An aspartate on a β-strand put a negative charge beside the aromatic and aliphatic side chains of this site on a putative quinol monooxygenase from Pseudomonadota. All structures and binding outcomes here were computed, not measured.

Target: MSETALTALGVVRAKPGQERELGRRMAALLDPTRAEPGCIAYDLFQSTEDPAVWVLLERWRSAADLDAHVVTDHFAGFLARSDEVLDRPPDNFRLRRWPPDDLRVVS

Starting 72-residue minibinder: SEETLSEDDLREIVEEIARELAPRYGADDVEYLRPALRVIVEALLEYYGLPPASVRVYIDDDGNLIVEIEFA

Predicted starting complex, target first:
Amino acid sequence: MSETALTALGVVRAKPGQERELGRRMAALLDPTRAEPGCIAYDLFQSTEDPAVWVLLERWRSAADLDAHVVTDHFAGFLARSDEVLDRPPDNFRLRRWPPDDLRVVS
Amino acid sequence: SEETLSEDDLREIVEEIARELAPRYGADDVEYLRPALRVIVEALLEYYGLPPASVRVYIDDDGNLIVEIEFA
């Protein structure tokens, strides 16, 4: 099992006129997601240049914990109706830990 | 002790993100990609405690998604 923390990004774009509604639905994910045992951080940002664009910056204890997140009721519920407010499918991608373990000076 | 991220470390992270995004998008997607990558960079700057930076996003002649970061 992986025990390496990971950073993940979620990028979404609202349909025209749905920017605030998308934001409300994403904001509703914050508390339940932060309560998940594997969630280290889960922070929502809105673009100042294009209010339709929203980003989640996520930090998870492990890849398995992120896999568990995507099947929770709160996340699955968001996705099930997301075509009402999203202009395109969400983009998600995972980053290796930064700085990489081989570059860290450990105490 | 943990080392602080440098400006070059951030550039490396952003280049990795751009490489992950490039296969999903074409040249016509630049107007979507620019605001998305800019907010990603801004979020990472805040997360790692780095100063503000300007961000340029474009597709070069070879079809590569380029993200240029310039710190003040």

The binder laid two helices across the target's strands. The first met the target's Phe93 and Leu95, the second its Phe45, Val55 and Leu57, and side chains around the connecting loop reached that aspartate, Asp91. Every swap was made in the binder, and each mutant was built on and compared with the best design so far.

The mutant p.Ile13Tyr + p.Leu21Phe was predicted to be neutral and was not kept. Both first-helix positions retained their target partners, Trp98 and Phe93 respectively, while the binder's Ile40 gained the target's Leu9. Aromatic rings apparently fitted here without offering an advantage.

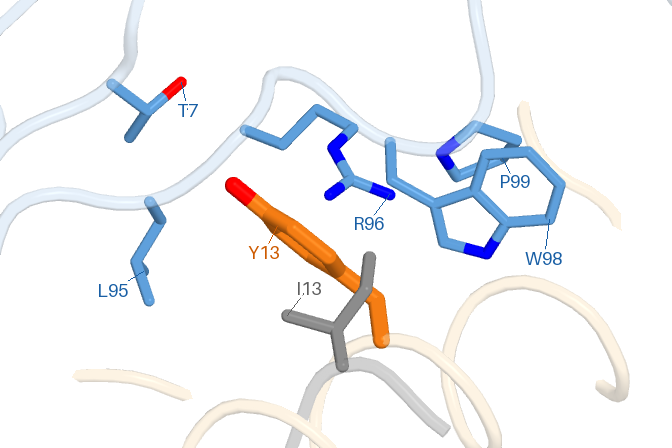
The p.Ile13Tyr swap near the target's Leu95 and Trp98, with the old side chain gray, the new one orange and target residues blue. Throughout, dashed lines are the polar contacts of just the one model drawn; some don't hold up in repeat predictions, and the text doesn't count them.

With p.Ser1Asp + p.Ile17Thr, binding was predicted to weaken, and the binder could not be placed reliably. Ser1 had no lasting contact, but Ile17 had nestled among the target's Leu9, Phe93 and Leu95. A smaller, polar threonine probably suited that greasy patch poorly, though it was not tested alone.

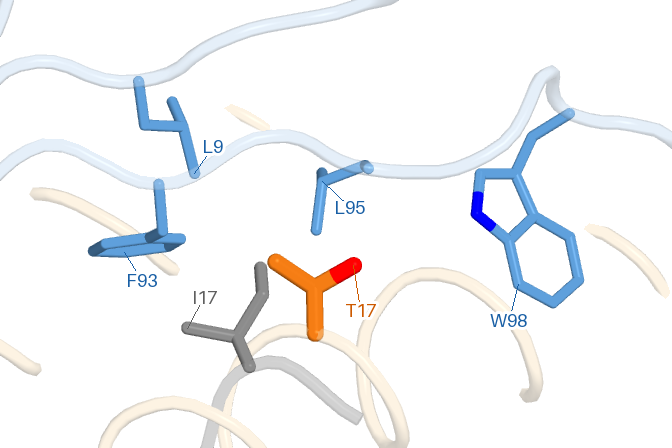
The p.Ile17Thr swap, overlaid on the earlier pose, with the target's Leu9, Phe93 and Leu95.

On its own, p.Val39Ile was predicted to weaken binding greatly. The second-helix valine had rested against the target's Phe45, Ser47 and Val55, whereas the mutant had no dependable placement. Isoleucine's extra carbon, on a rigid β-branched frame, may have pointed the wrong way.

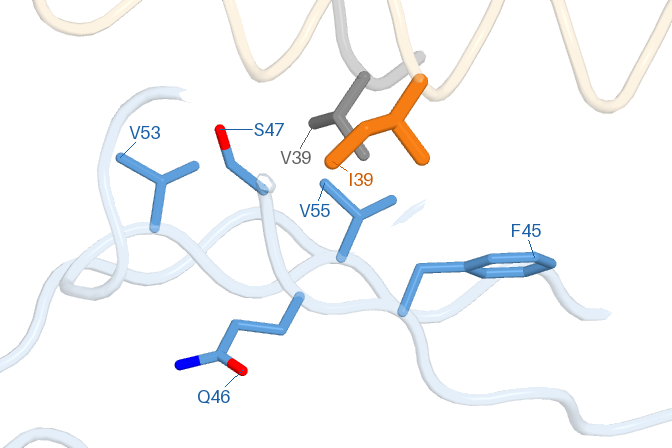
The p.Val39Ile swap beside the target's Phe45, Ser47 and Val55.

The pair p.Glu16Met + p.Leu21Asp ranked far lower, leaving the binding mode uncertain. Methionine could not reproduce Glu16's salt bridge to the target's Arg96, and aspartate put a charge where Leu21 had covered the target's Phe93. Either change could have been responsible.

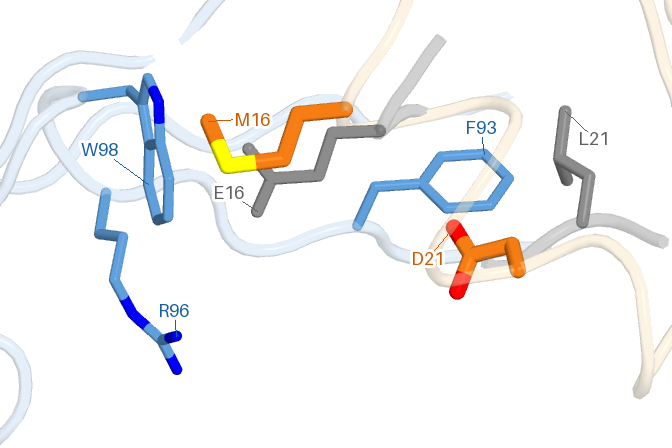
The p.Glu16Met and p.Leu21Asp swaps with the target's Phe93 and Arg96.

Next, p.Ala43Val + p.Tyr47His ranked about level and was set aside. In the second helix, Val43 added the target's Leu57 to alanine's contact with Phe45. His47 still touched the target's Leu57 and Arg59 but lacked tyrosine's hydrogen bond to the arginine. With some packing also lost elsewhere, gains and losses may have cancelled.

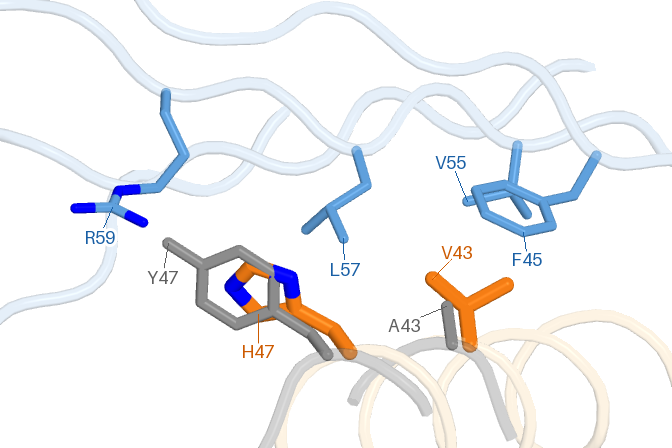
The p.Ala43Val and p.Tyr47His swaps facing the target's Phe45, Leu57 and Arg59.

The mutant p.Pro35Trp + p.Arg38Asn was predicted to bind much more weakly, and its position was unresolved. Pro35 had sat against the target's Asp50 and Val53, perhaps leaving too little room for tryptophan. Uncharged asparagine also could not replace Arg38's salt bridge to the target's Glu49.

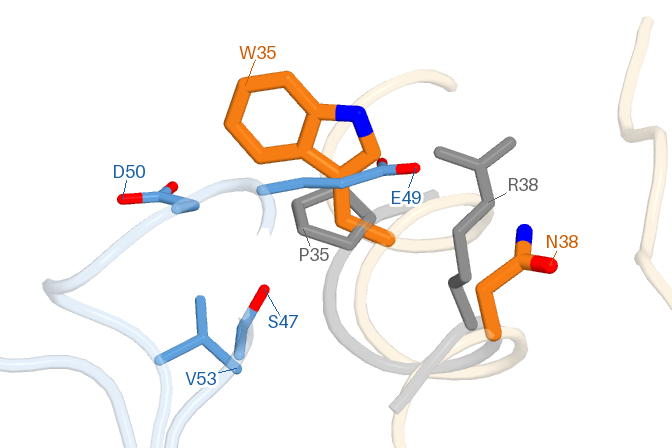
The p.Pro35Trp and p.Arg38Asn swaps near the target's Glu49, Asp50 and Val53.

For p.Glu31Lys + p.Ala43Leu, the prediction was weaker binding, with no trustworthy arrangement of the complex. Glu31 had no regular partner, while Ala43 had faced the target's Phe45. Leucine may have overfilled a space that accepted valine, although the charge reversal could also have mattered.

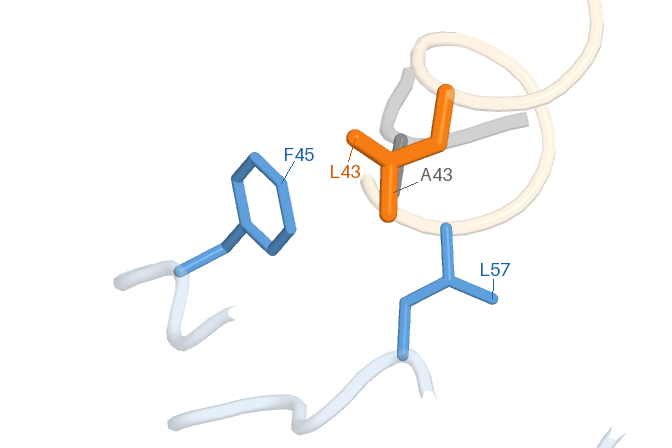
The p.Ala43Leu swap with the target's Phe45 and Leu57.

The double swap p.Arg24Tyr + p.Tyr25Trp ranked lower and did not dock convincingly. Arg24 had formed a salt bridge with the target's Asp91, hydrogen-bonded to its Asn92 backbone and leaned on its Phe93. Tyr25, in the loop, had also hydrogen-bonded to Asp91. Losing the charge and adding bulk plausibly disrupted this polar network.

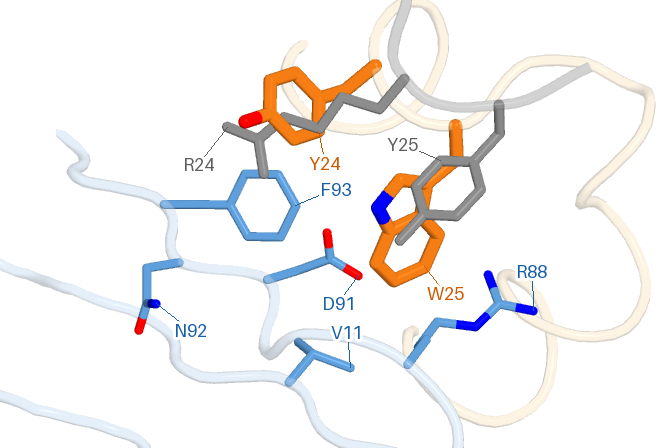
The p.Arg24Tyr and p.Tyr25Trp swaps around the target's Arg88, Asp91 and Phe93.

The combination p.Ala43Val + p.Leu44Gln was predicted to be deleterious, and no clear binding mode emerged. Leu44 had only grazed the target's Leu57. Since Val43 had been tolerated earlier, suspicion fell on the polar glutamine, which may have disturbed the interface or the binder's own core.

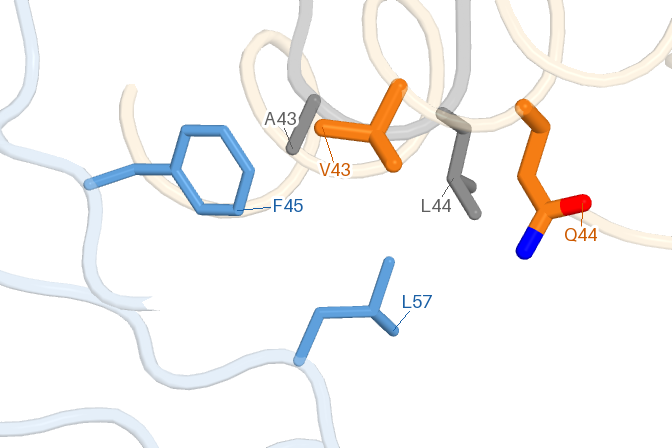
The p.Ala43Val and p.Leu44Gln swaps near the target's Phe45 and Leu57.

The mutant p.Val39Leu + p.Pro52Ala was predicted to bind more tightly and became the best design so far. Leu39 kept valine's target partners and added Gln46, Val53 and Trp54, while loop position 52 stayed off the interface. Elsewhere, the binder's Tyr48 gained a hydrogen bond to the target's Thr7. Leucine branches farther from the backbone than isoleucine and may have fitted better, but neither swap was isolated.

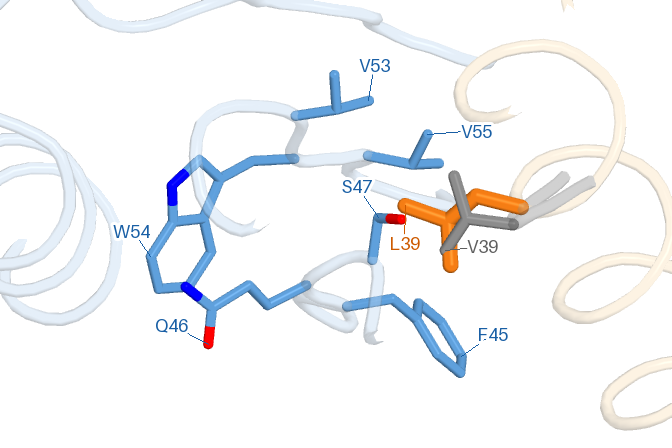
The p.Val39Leu swap among the target's Phe45, Gln46, Ser47, Val53, Trp54 and Val55.

Alone, p.Tyr25His was predicted to strengthen binding greatly and was carried forward. Like the tyrosine in the preceding design, histidine hydrogen-bonded to the target's Arg88 and Asp91. It also settled against Asp91, and the binder's Arg24 regained the target's Phe93. The compact ring, able to donate and accept hydrogen bonds, may have fitted more snugly, though these modest changes only partly explained the gain.

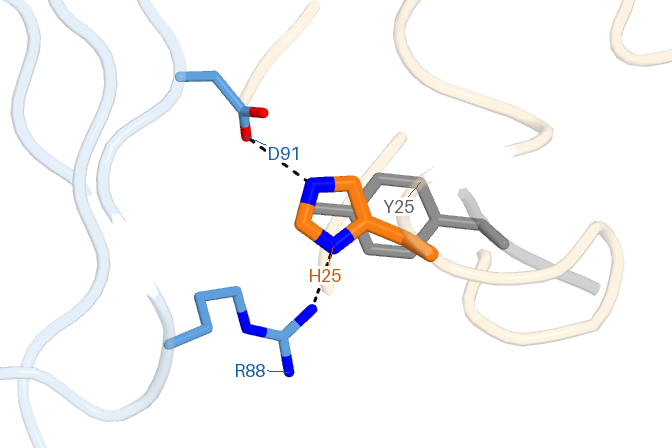
The p.Tyr25His swap with the target's Arg88 and Asp91.

The swap p.Leu5Ile was predicted to be neutral and was dropped. Neither side chain held a lasting target contact from this N-terminal loop.

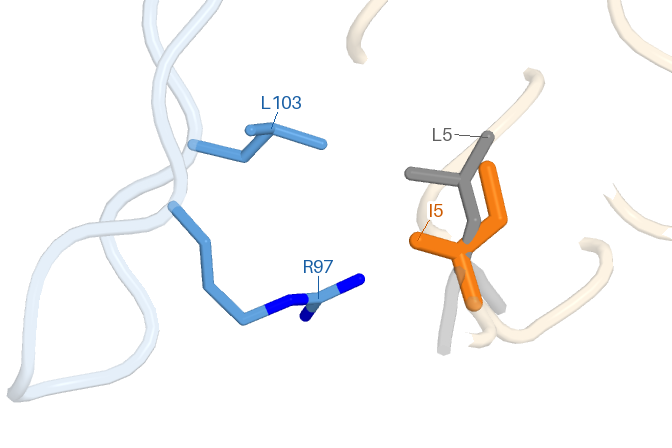
The p.Leu5Ile swap near the target's Arg97 and Leu103.

Tested singly, p.Ala43Val ranked about the same and was not adopted. Alanine already reached the target's Phe45 and Leu57 in this design, so valine found no new partner. Some contacts elsewhere lapsed, including the hydrogen bond from the binder's His25 to the target's Arg88.

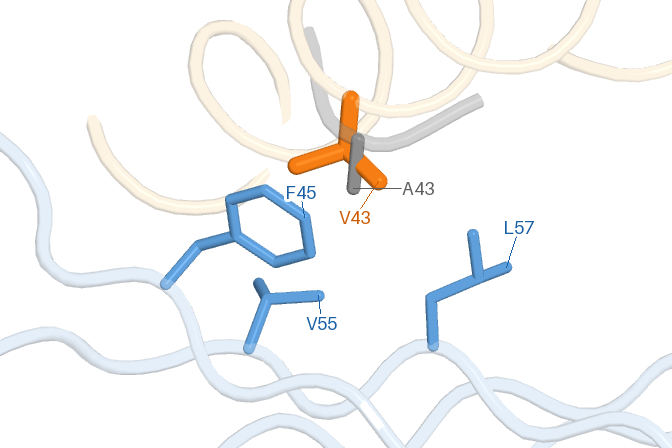
The p.Ala43Val swap with the target's Phe45, Val55 and Leu57.

The pair p.Glu31His + p.Ala36Phe was predicted to be strongly deleterious, with no credible placement. Glu31 had brushed the target's Asp50, and Ala36 its Val11 and Val53. A phenyl ring might have wedged the second helix away from those valines, although histidine's part was unknown.

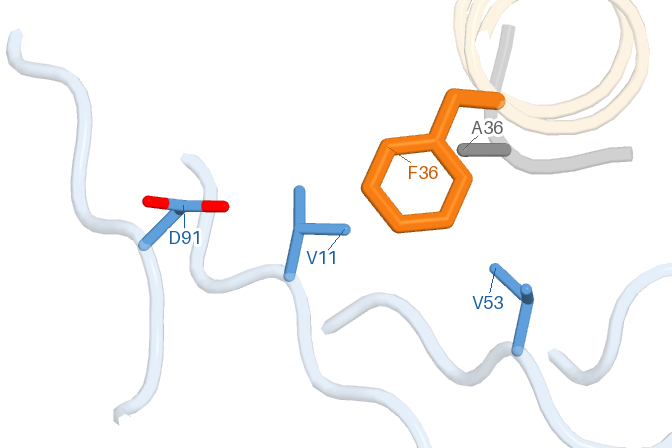
The p.Ala36Phe swap facing the target's Val11 and Val53.

With p.Arg34Lys, predicted binding was essentially unchanged, and arginine stayed. Both positively charged side chains only skimmed the target's Glu49 from the second helix.

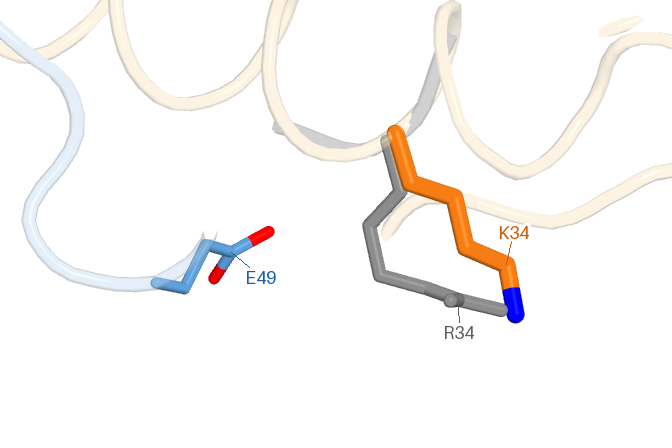
The p.Arg34Lys swap near the target's Glu49.

The mutant p.Glu46Met ranked roughly level and was not retained. Either second-helix residue lay against the target's Phe45, suggesting that this contact needed only the side chain's carbon stem.

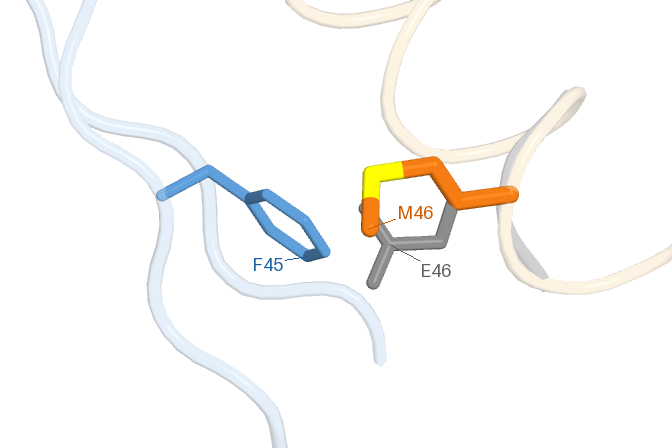
The p.Glu46Met swap beside the target's Phe45.

With p.Tyr32Phe + p.Leu39Met, the modelled interface deteriorated sharply. Lacking a hydroxyl, the binder's Phe32 lost the hydrogen bond to the target's Asp91, and it traded the target's Val53 for Val11. Unbranched Met39 no longer reached the target's Val53 or Trp54. Polar anchoring and packing suffered together, so their shares could not be separated.

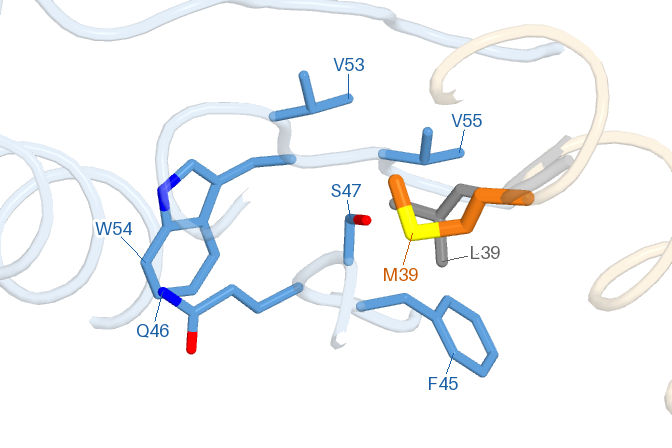
The p.Leu39Met swap among the target's Phe45, Val53, Trp54 and Val55.

The mutant p.Val30Ala + p.Val41Thr ranked higher and became the best design so far. Neither second-helix position held a target contact before or after, and the binder's His25 lost its packing against the target's Asp91 while still hydrogen-bonding to it. The contacts did not explain this gain.

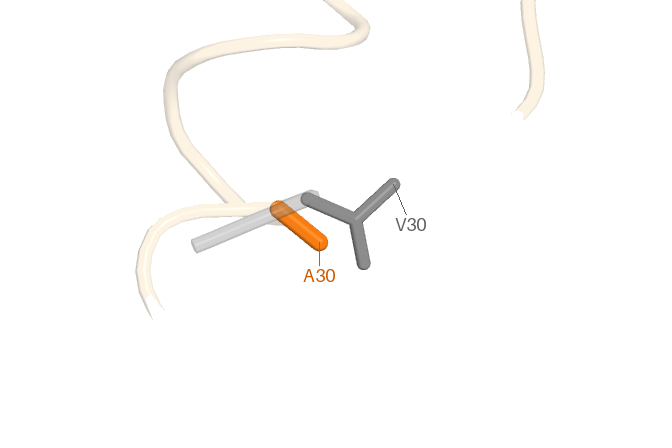
The p.Val30Ala swap, with no target residue close enough to draw.

That mutant was the best overall, combining p.Tyr25His + p.Val30Ala + p.Val39Leu + p.Val41Thr + p.Pro52Ala. It ranked far higher than the start, and its interface was modelled with confidence.

Final binder: SEETLSEDDLREIVEEIARELAPRHGADDAEYLRPALRLITEALLEYYGLPAASVRVYIDDDGNLIVEIEFA

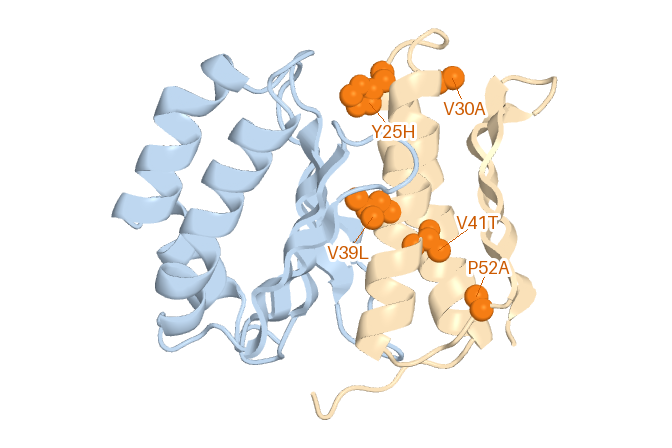
The final complex, with the target pale blue, the binder pale orange and side chains differing from the start as orange spheres.

Overall, the predictions favored a polar cluster around the target's Asp91 and Arg88: a positive arginine at binder position 24, a compact histidine at 25 and a tyrosine with its hydroxyl at 32. Along the strands they favored fitted hydrophobic side chains, with leucine at binder position 39 over the target's Phe45 and Val55, and the binder's Ile17, Leu21 and Leu44 covering the target's Leu9, Phe93 and Leu95 between them. Small residues suited binder positions 35, 36 and 43, and the binder's Arg38 paired with the target's Glu49.

The clearest swap to avoid was isoleucine at binder position 39. On the less certain evidence of paired swaps, the predictions also disfavored polar residues at 17, 21 and 44, extra bulk at 25, 35, 36 and 43 (beyond valine), methionine at 39, and loss of the charge or hydroxyl at 24, 32 and 38.